User: The target is a DUF7226 domain-containing protein from Nostocales: MFFCLFPLFQQTLNTKEINFKLSDESTDFLKKRHKIKILYFIRKILQCQVFYKTFESTLSNGEIPDKNEIIKIILSCNSKLNHKTADRRSSTVRRWIAWILSMISDE

The starting nanobody, numbered sequentially, is: QVQLQESGGGLVQAGGSLRLSCAASRSISIVGIINWYRQPPGMQRELVATIRGRGNIDYADSVKGRFTISRDRARNTVYLQMNSLKPEDTGVYYCNARAWDSRGGGYVEYWGQGTQVTVSS

This is the structural model for those sequences.
Amino acid sequence: MFFCLFPLFQQTLNTKEINFKLSDESTDFLKKRHKIKILYFIRKILQCQVFYKTFESTLSNGEIPDKNEIIKIILSCNSKLNHKTADRRSSTVRRWIAWILSMISDE
Amino acid sequence: QVQLQESGGGLVQAGGSLRLSCAASRSISIVGIINWYRQPPGMQRELVATIRGRGNIDYADSVKGRFTISRDRARNTVYLQMNSLKPEDTGVYYCNARAWDSRGGGYVEYWGQGTQVTVSS
Repeated sequence: MFFCLFPLFQQTLNTKEINFKLSDESTDFLKKRHKIKILYFIRKILQCQVFYKTFESTLSNGEIPDKNEIIKIILSCNSKLNHKTADRRSSTVRRWIAWILSMISDE
Repeated sequence: QVQLQESGGGLVQAGGSLRLSCAASRSISIVGIINWYRQPPGMQRELVATIRGRGNIDYADSVKGRFTISRDRARNTVYLQMNSLKPEDTGVYYCNARAWDSRGGGYVEYWGQGTQVTVSS
């Protein structure tokens, strides 16, 4: 678990409980607010240095870095982590970056 | 769902120049890789040039200093400027793209049909 994201995980859980459909007009309004909340959430994720560096590398190189490169990024941001923990977290970083790419590519 | 179309090939004398174009049918994501390959007569296809992401560029050693890859994002087009052409540059040149596909959650590869380049001595 990336501690820099803990407040965002709490906020996300609360937001997911609020989604409720009433009518077509209300549904369109809620979809617009949902998109704005997603973009705000992405901005908050990218305030975390590991995700920021990985995302910038993705934009620069045209693809998500491989596992070993993400591990290097993780360890550069927190050198106290052992490699086993960094390896496990690299999969989470990749999943979140892939999710971000999918959200912004649908524009 | 992206279609790539190459153009600009032809017959040219050694020492001449050609500019190849690769037009995409829609905007290729900023997160993507665009390659030029070539297939010389009777040989396997080989990578010539790559442009990645926001502009990282690589060339095969055989074309460094003579070929230049560039991108016009407004026209959804990638160019390969080929100078000081040699008979060894003869072949079919293919445009290739790997781009993020949000529906599949991964990268999808696209190929053009190719354009013939013939360099006479």

Advisor: All structures and binding effects here are computed predictions, not measurements.

User: With W100F, G105R and Y107N, does the binder become less sticky toward the target?

Advisor: Yes, it is predicted to be far less sticky. In the starting CDR3, W100 rests against target I64, A98 and L101 and hydrogen-bonds to target S102. Y107 touches target E63 and I64, while G105 makes no lasting contact. The variant has no reliable pose, and this trial cannot apportion blame.

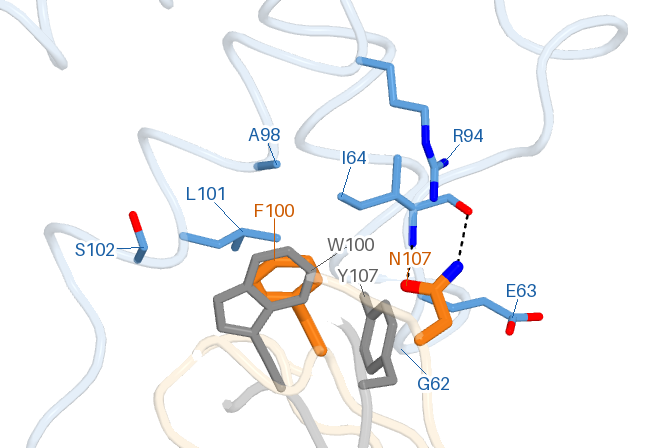
W100F and Y107N near target E63, I64 and L101, with old side chains gray, new ones orange and target residues blue. Each close-up shows one of several predicted models, with close polar atoms joined by dashes; some don't hold up in repeat predictions, and the text doesn't count them.

User: Choose one label for V31T, G53E and W100Y: beneficial, detrimental, or neutral.

Advisor: Strongly detrimental, as modelled. V31 in CDR1 nestles against target T58, G62 and L101. The variant's placement is uncertain, but threonine and tyrosine may be too polar around target L101, and glutamate may crowd target residues 59–62.

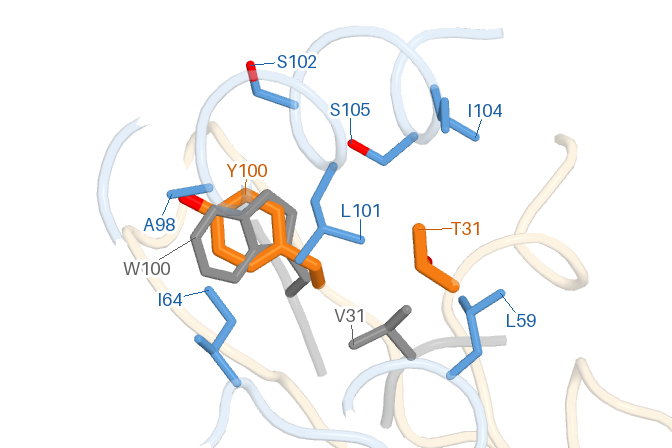
W100Y and V31T near target I64, A98 and L101.

User: Up, down, or flat: binding after Y107N alone?

Advisor: Far down, in the prediction. Y107 lies against target E63 and hydrogen-bonds to the backbone of target I64. With asparagine no dependable pose emerges, suggesting that this baseline needs tyrosine's reach or ring.

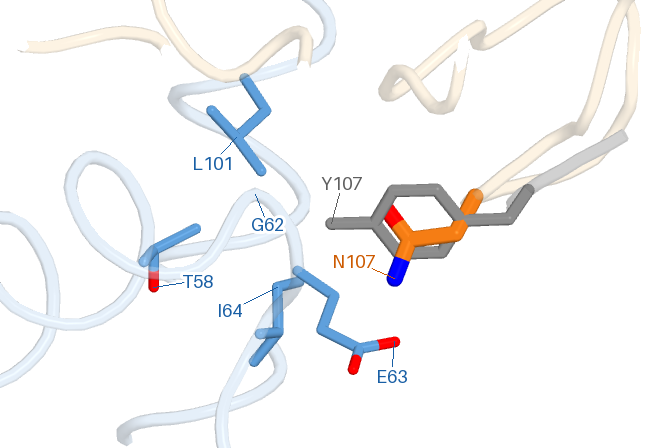
Y107N near target E63 and I64.

User: What's the binding verdict on S102Y?

Advisor: Unfavorable: weaker predicted binding. The binder's S102, in CDR3, touches the target's S102 and hydrogen-bonds to target D106. A bulky ring may not fit there, though its placement is unresolved.

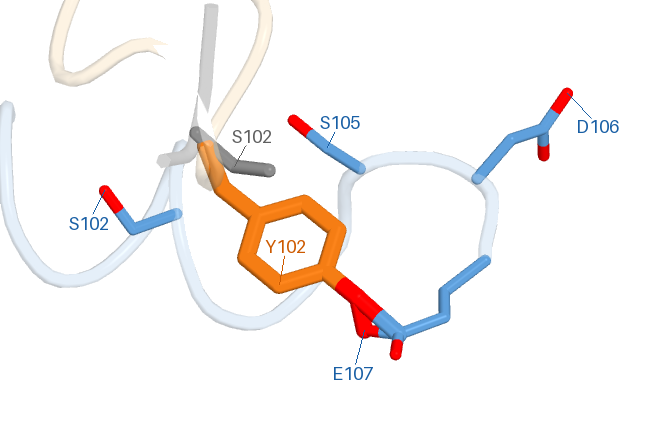
Binder S102Y near target S102 and D106.

User: Does the S29K, I33V and G53D variant gain or lose affinity?

Advisor: It loses much of its predicted affinity. In CDR1, S29 grazes target S105 and I33 leans on target G62 and E63. No trustworthy pose results. Valine may reduce packing, or aspartate may be unwelcome where G53 skirts target residues 59–62.

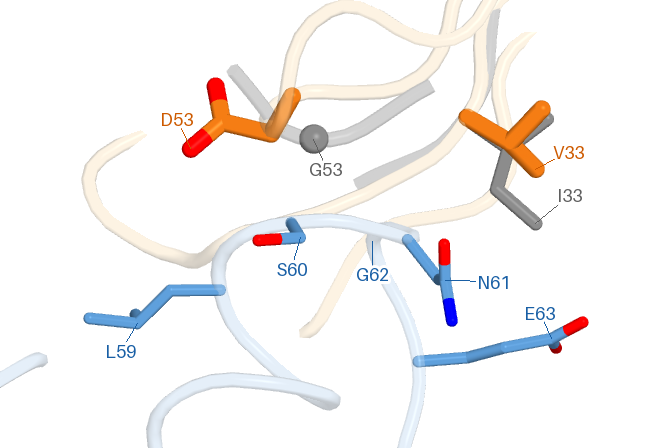
I33V and G53D overlaid on the baseline pose, near target L59 through E63.

User: Does R98Y raise, lower, or preserve binding?

Advisor: It lowers computed binding sharply. R98 in CDR3 forms a salt bridge with target E63. Neutral tyrosine cannot replace that charge pairing, which may explain why the variant finds no convincing pose.

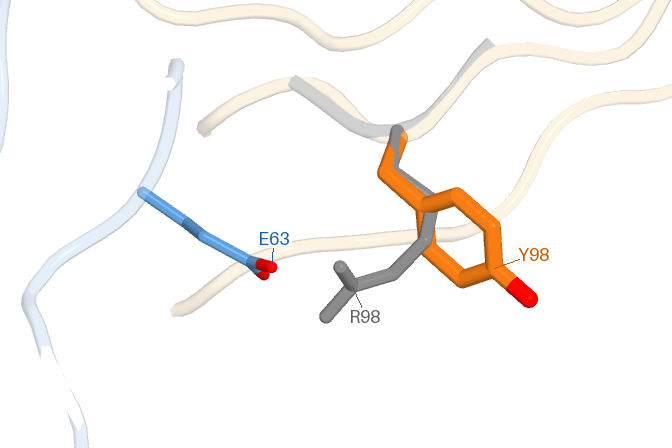
R98Y overlaid on the baseline pose, near target E63.

User: With G32S, does the binder become less sticky?

Advisor: No, it is predicted to be far stickier, and this becomes the baseline. G32 in CDR1 only brushes target G62, whereas S32 makes a backbone-to-backbone hydrogen bond with it. Serine is less flexible than glycine and may steady the loop for that bond. The gain comes although I33 loses contact with target G62 and W100 loses its bond to target S102.

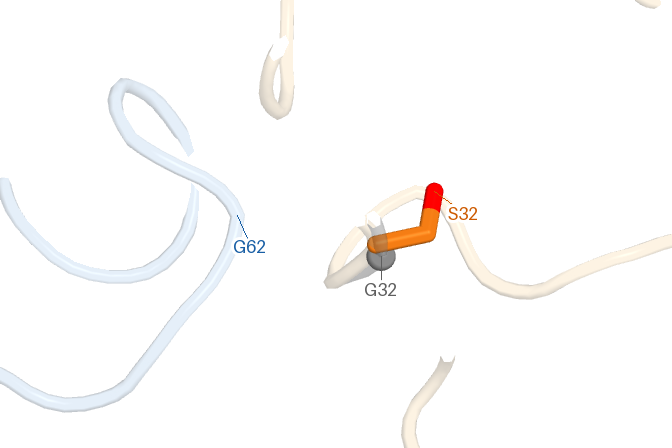
G32S beside target G62.

User: Are W100F, G106D and Y107N together beneficial, detrimental, or neutral?

Advisor: Beneficial in the prediction, so all three join G32S in the baseline. F100 keeps target A98 and L101 but gives up I64. Previously unengaged, binder position 106 now forms a salt bridge with target R94. N107 trades tyrosine's contacts for a hydrogen bond to the backbone of target G62, which I33 touches again. Y107N alone hurts the starting design, so its effect seems to depend on context.

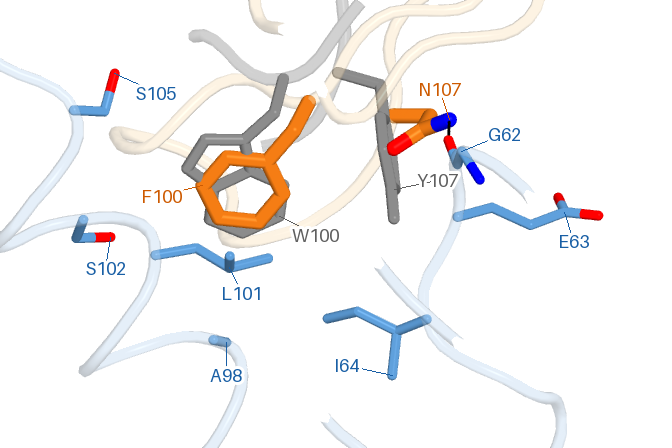
W100F and Y107N near target G62, A98 and L101.

User: Up, down, or flat after N56R?

Advisor: Predicted binding is about flat, so the baseline keeps N56. This CDR2 residue exchanges a hydrogen bond to the backbone of target S60 for one to target N61, while R54 gains one to target S60. The changes seem to balance.

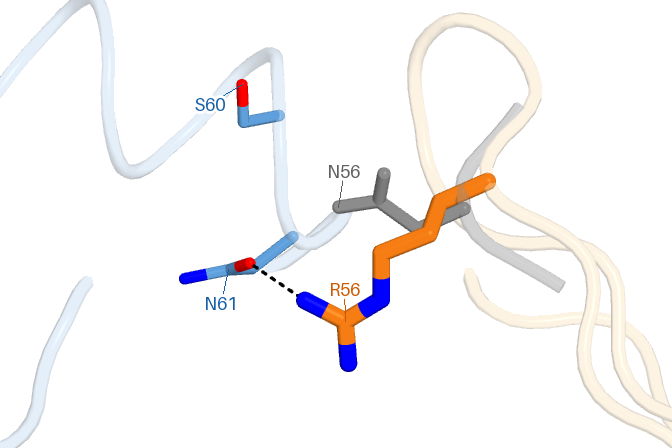
N56R near target S60 and N61.

User: What's the verdict on V31T, S32G and F100L?

Advisor: Unfavorable: much weaker modelled binding. The baseline's V31 and F100 both press against target L101, and S32 bonds to target G62. The variant has no settled pose. Undoing the helpful serine probably contributes, and poorer hydrophobic packing may too.

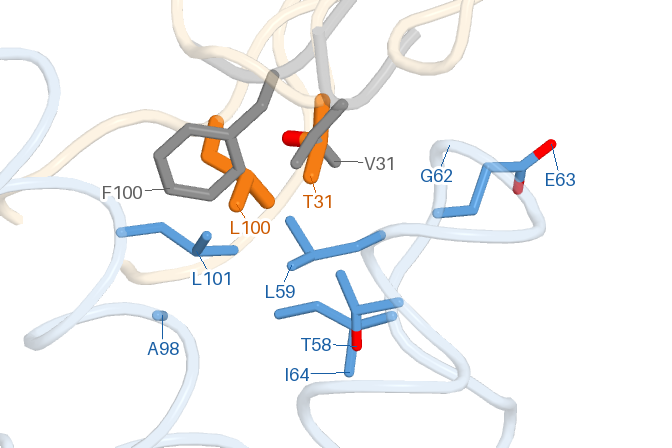
V31T and F100L near target T58, A98 and L101.

User: Tell me whether the R52K, F100I and S102D variant gains or loses affinity.

Advisor: It is expected to lose a great deal. R52 in CDR2 lies along target N61, bonds to its backbone and pairs with target E63. Lysine keeps the charge but lacks arginine's broad hydrogen-bonding group. Isoleucine removes the ring beside target A98 and L101, and aspartate puts charge beside target S102. Without a reliable pose, any could be responsible.

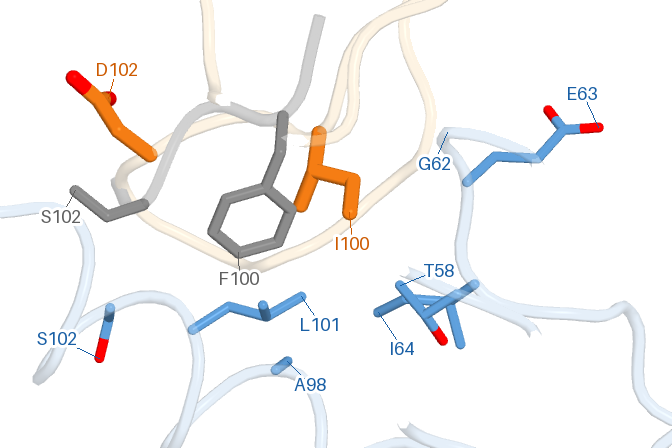
Binder F100I and S102D near target A98, L101 and S102.

User: Do V31I, S102L and N107R raise, lower, or preserve binding?

Advisor: They greatly lower predicted binding. In the baseline, V31 and N107 both meet target G62, and binder S102 meets target S102. Every replacement is larger, so crowding is plausible, though the variant cannot be placed with confidence.

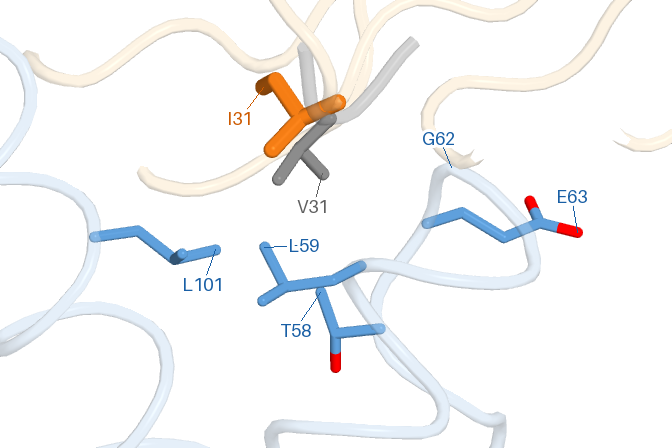
V31I overlaid on the baseline pose, near target T58, G62 and L101.

User: Does N56I make the binder less sticky?

Advisor: No, about equally sticky as modelled, and the baseline stands. Isoleucine rests against target S60 instead of bonding to its backbone. As with arginine, that bond appears replaceable.

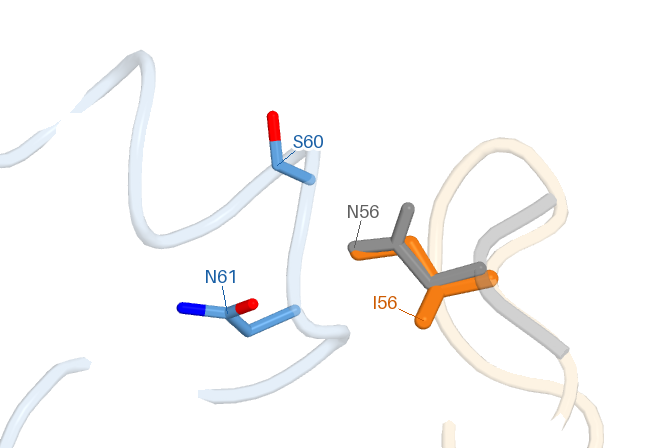
N56I near target S60 and N61.

User: Which label fits S32N, G105Y and N107Q: beneficial, detrimental, or neutral?

Advisor: Strongly detrimental, by prediction. N32 and Q107 retain the bonds to target G62, and Q107 adds contact with target E63. Where G105 only skims the target, Y105 lies against target A98, W99 and S102, hydrogen-bonding to the last. These contacts do not explain the loss.

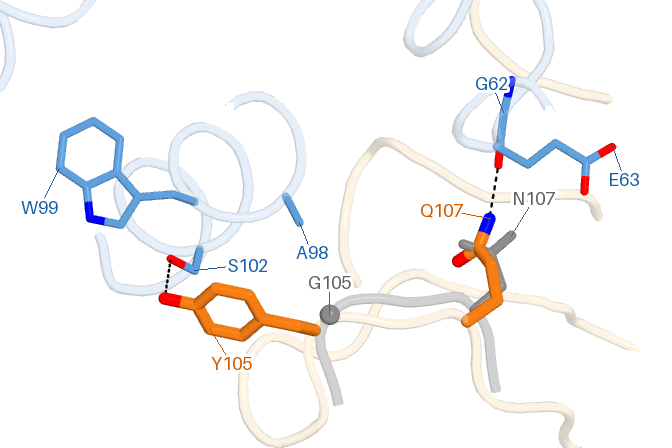
G105Y and N107Q near target G62, E63, W99 and S102.

User: Up, down, or flat after G53L, N56L and D106L?

Advisor: Predicted binding is far down. Leucine cannot keep D106's salt bridge to target R94, and replacing G53 may crowd target residues 59–62. No clear pose emerges, but N56L seems the least likely cause, since that position accepts isoleucine.

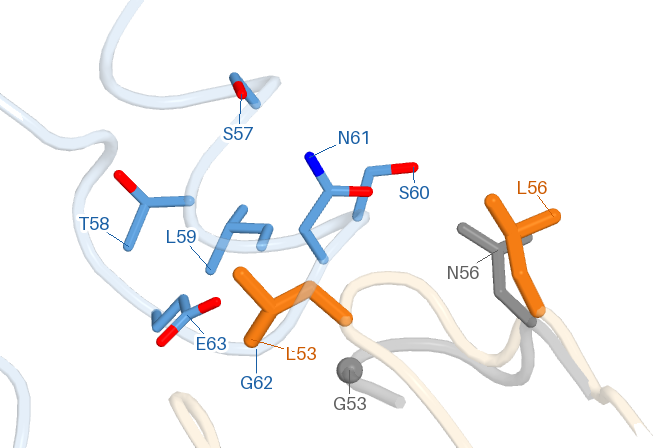
G53L and N56L overlaid on the baseline pose, near target L59 through G62.

User: What's the verdict on I30R?

Advisor: Indifferent: no real predicted change, so it is not kept. I30 in CDR1 hardly reaches target L59, and arginine finds no steady partner, suggesting a peripheral position. New contacts from R54 and N56 to target S60, and from N107 to target E63, bring no evident benefit.

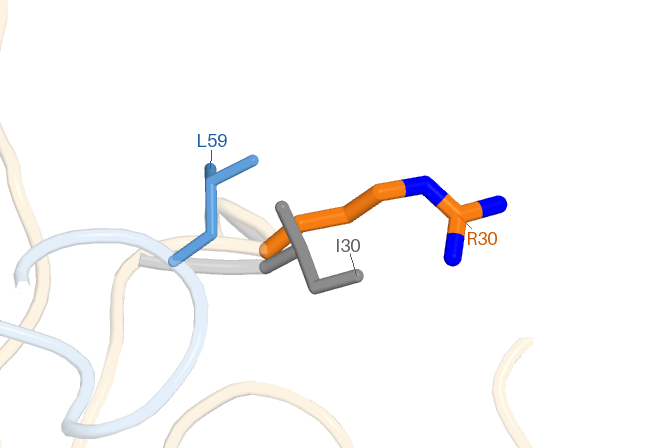
I30R near target L59.

User: Does the I33V, G53E and F100G variant gain or lose affinity?

Advisor: It loses computed affinity heavily. Glycine removes the ring covering target A98 and L101, valine shortens the side chain against target G62 and E63, and glutamate adds bulk and charge near target residues 59–62. The pose is uncertain, and each could contribute.

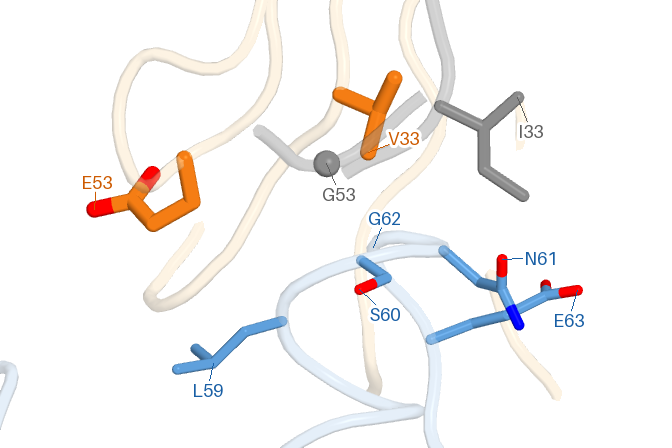
I33V and G53E near target L59 through E63.

User: Which design is best overall, and what does this target want?

Advisor: The best carries G32S, W100F, G106D and Y107N, and is predicted to bind far better than the start, with a confidently modelled interface: QVQLQESGGGLVQAGGSLRLSCAASRSISIVSIINWYRQPPGMQRELVATIRGRGNIDYADSVKGRFTISRDRARNTVYLQMNSLKPEDTGVYYCNARAFDSRGGDNVEYWGQGTQVTVSS

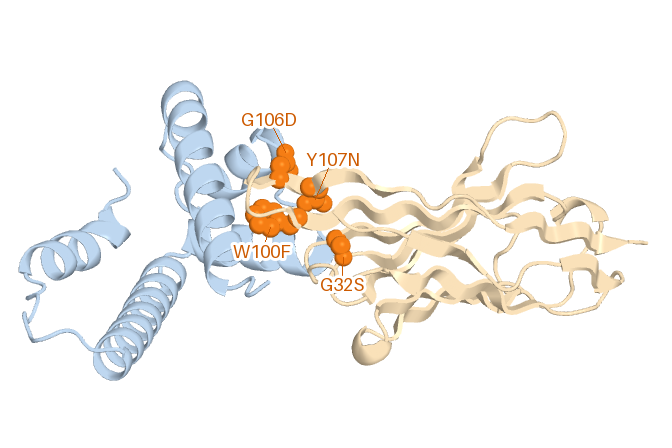
The final complex, with the target pale blue, the binder pale orange and substituted side chains as orange spheres.

The predictions favor a binder that surrounds target G62 and E63. Serine at binder position 32, the only substitution shown to help by itself, supplies a backbone bond there, alongside hydrophobic V31 and I33 and hydrogen-bonding N107. Aromatic F100 covers target A98 and L101, with a small serine at binder position 102. Charges are complementary: R52 meets target E63, R54 meets target E56, and D106 meets target R94. Binder positions 30 and 56 tolerate the single substitutions tried.

The predictions disfavor tyrosine in place of the binder's R98 or S102. Every variant that replaces V31, shortens I33, enlarges G53 or removes the ring at position 100 also fares far worse, though always alongside other substitutions, so those warnings are less certain.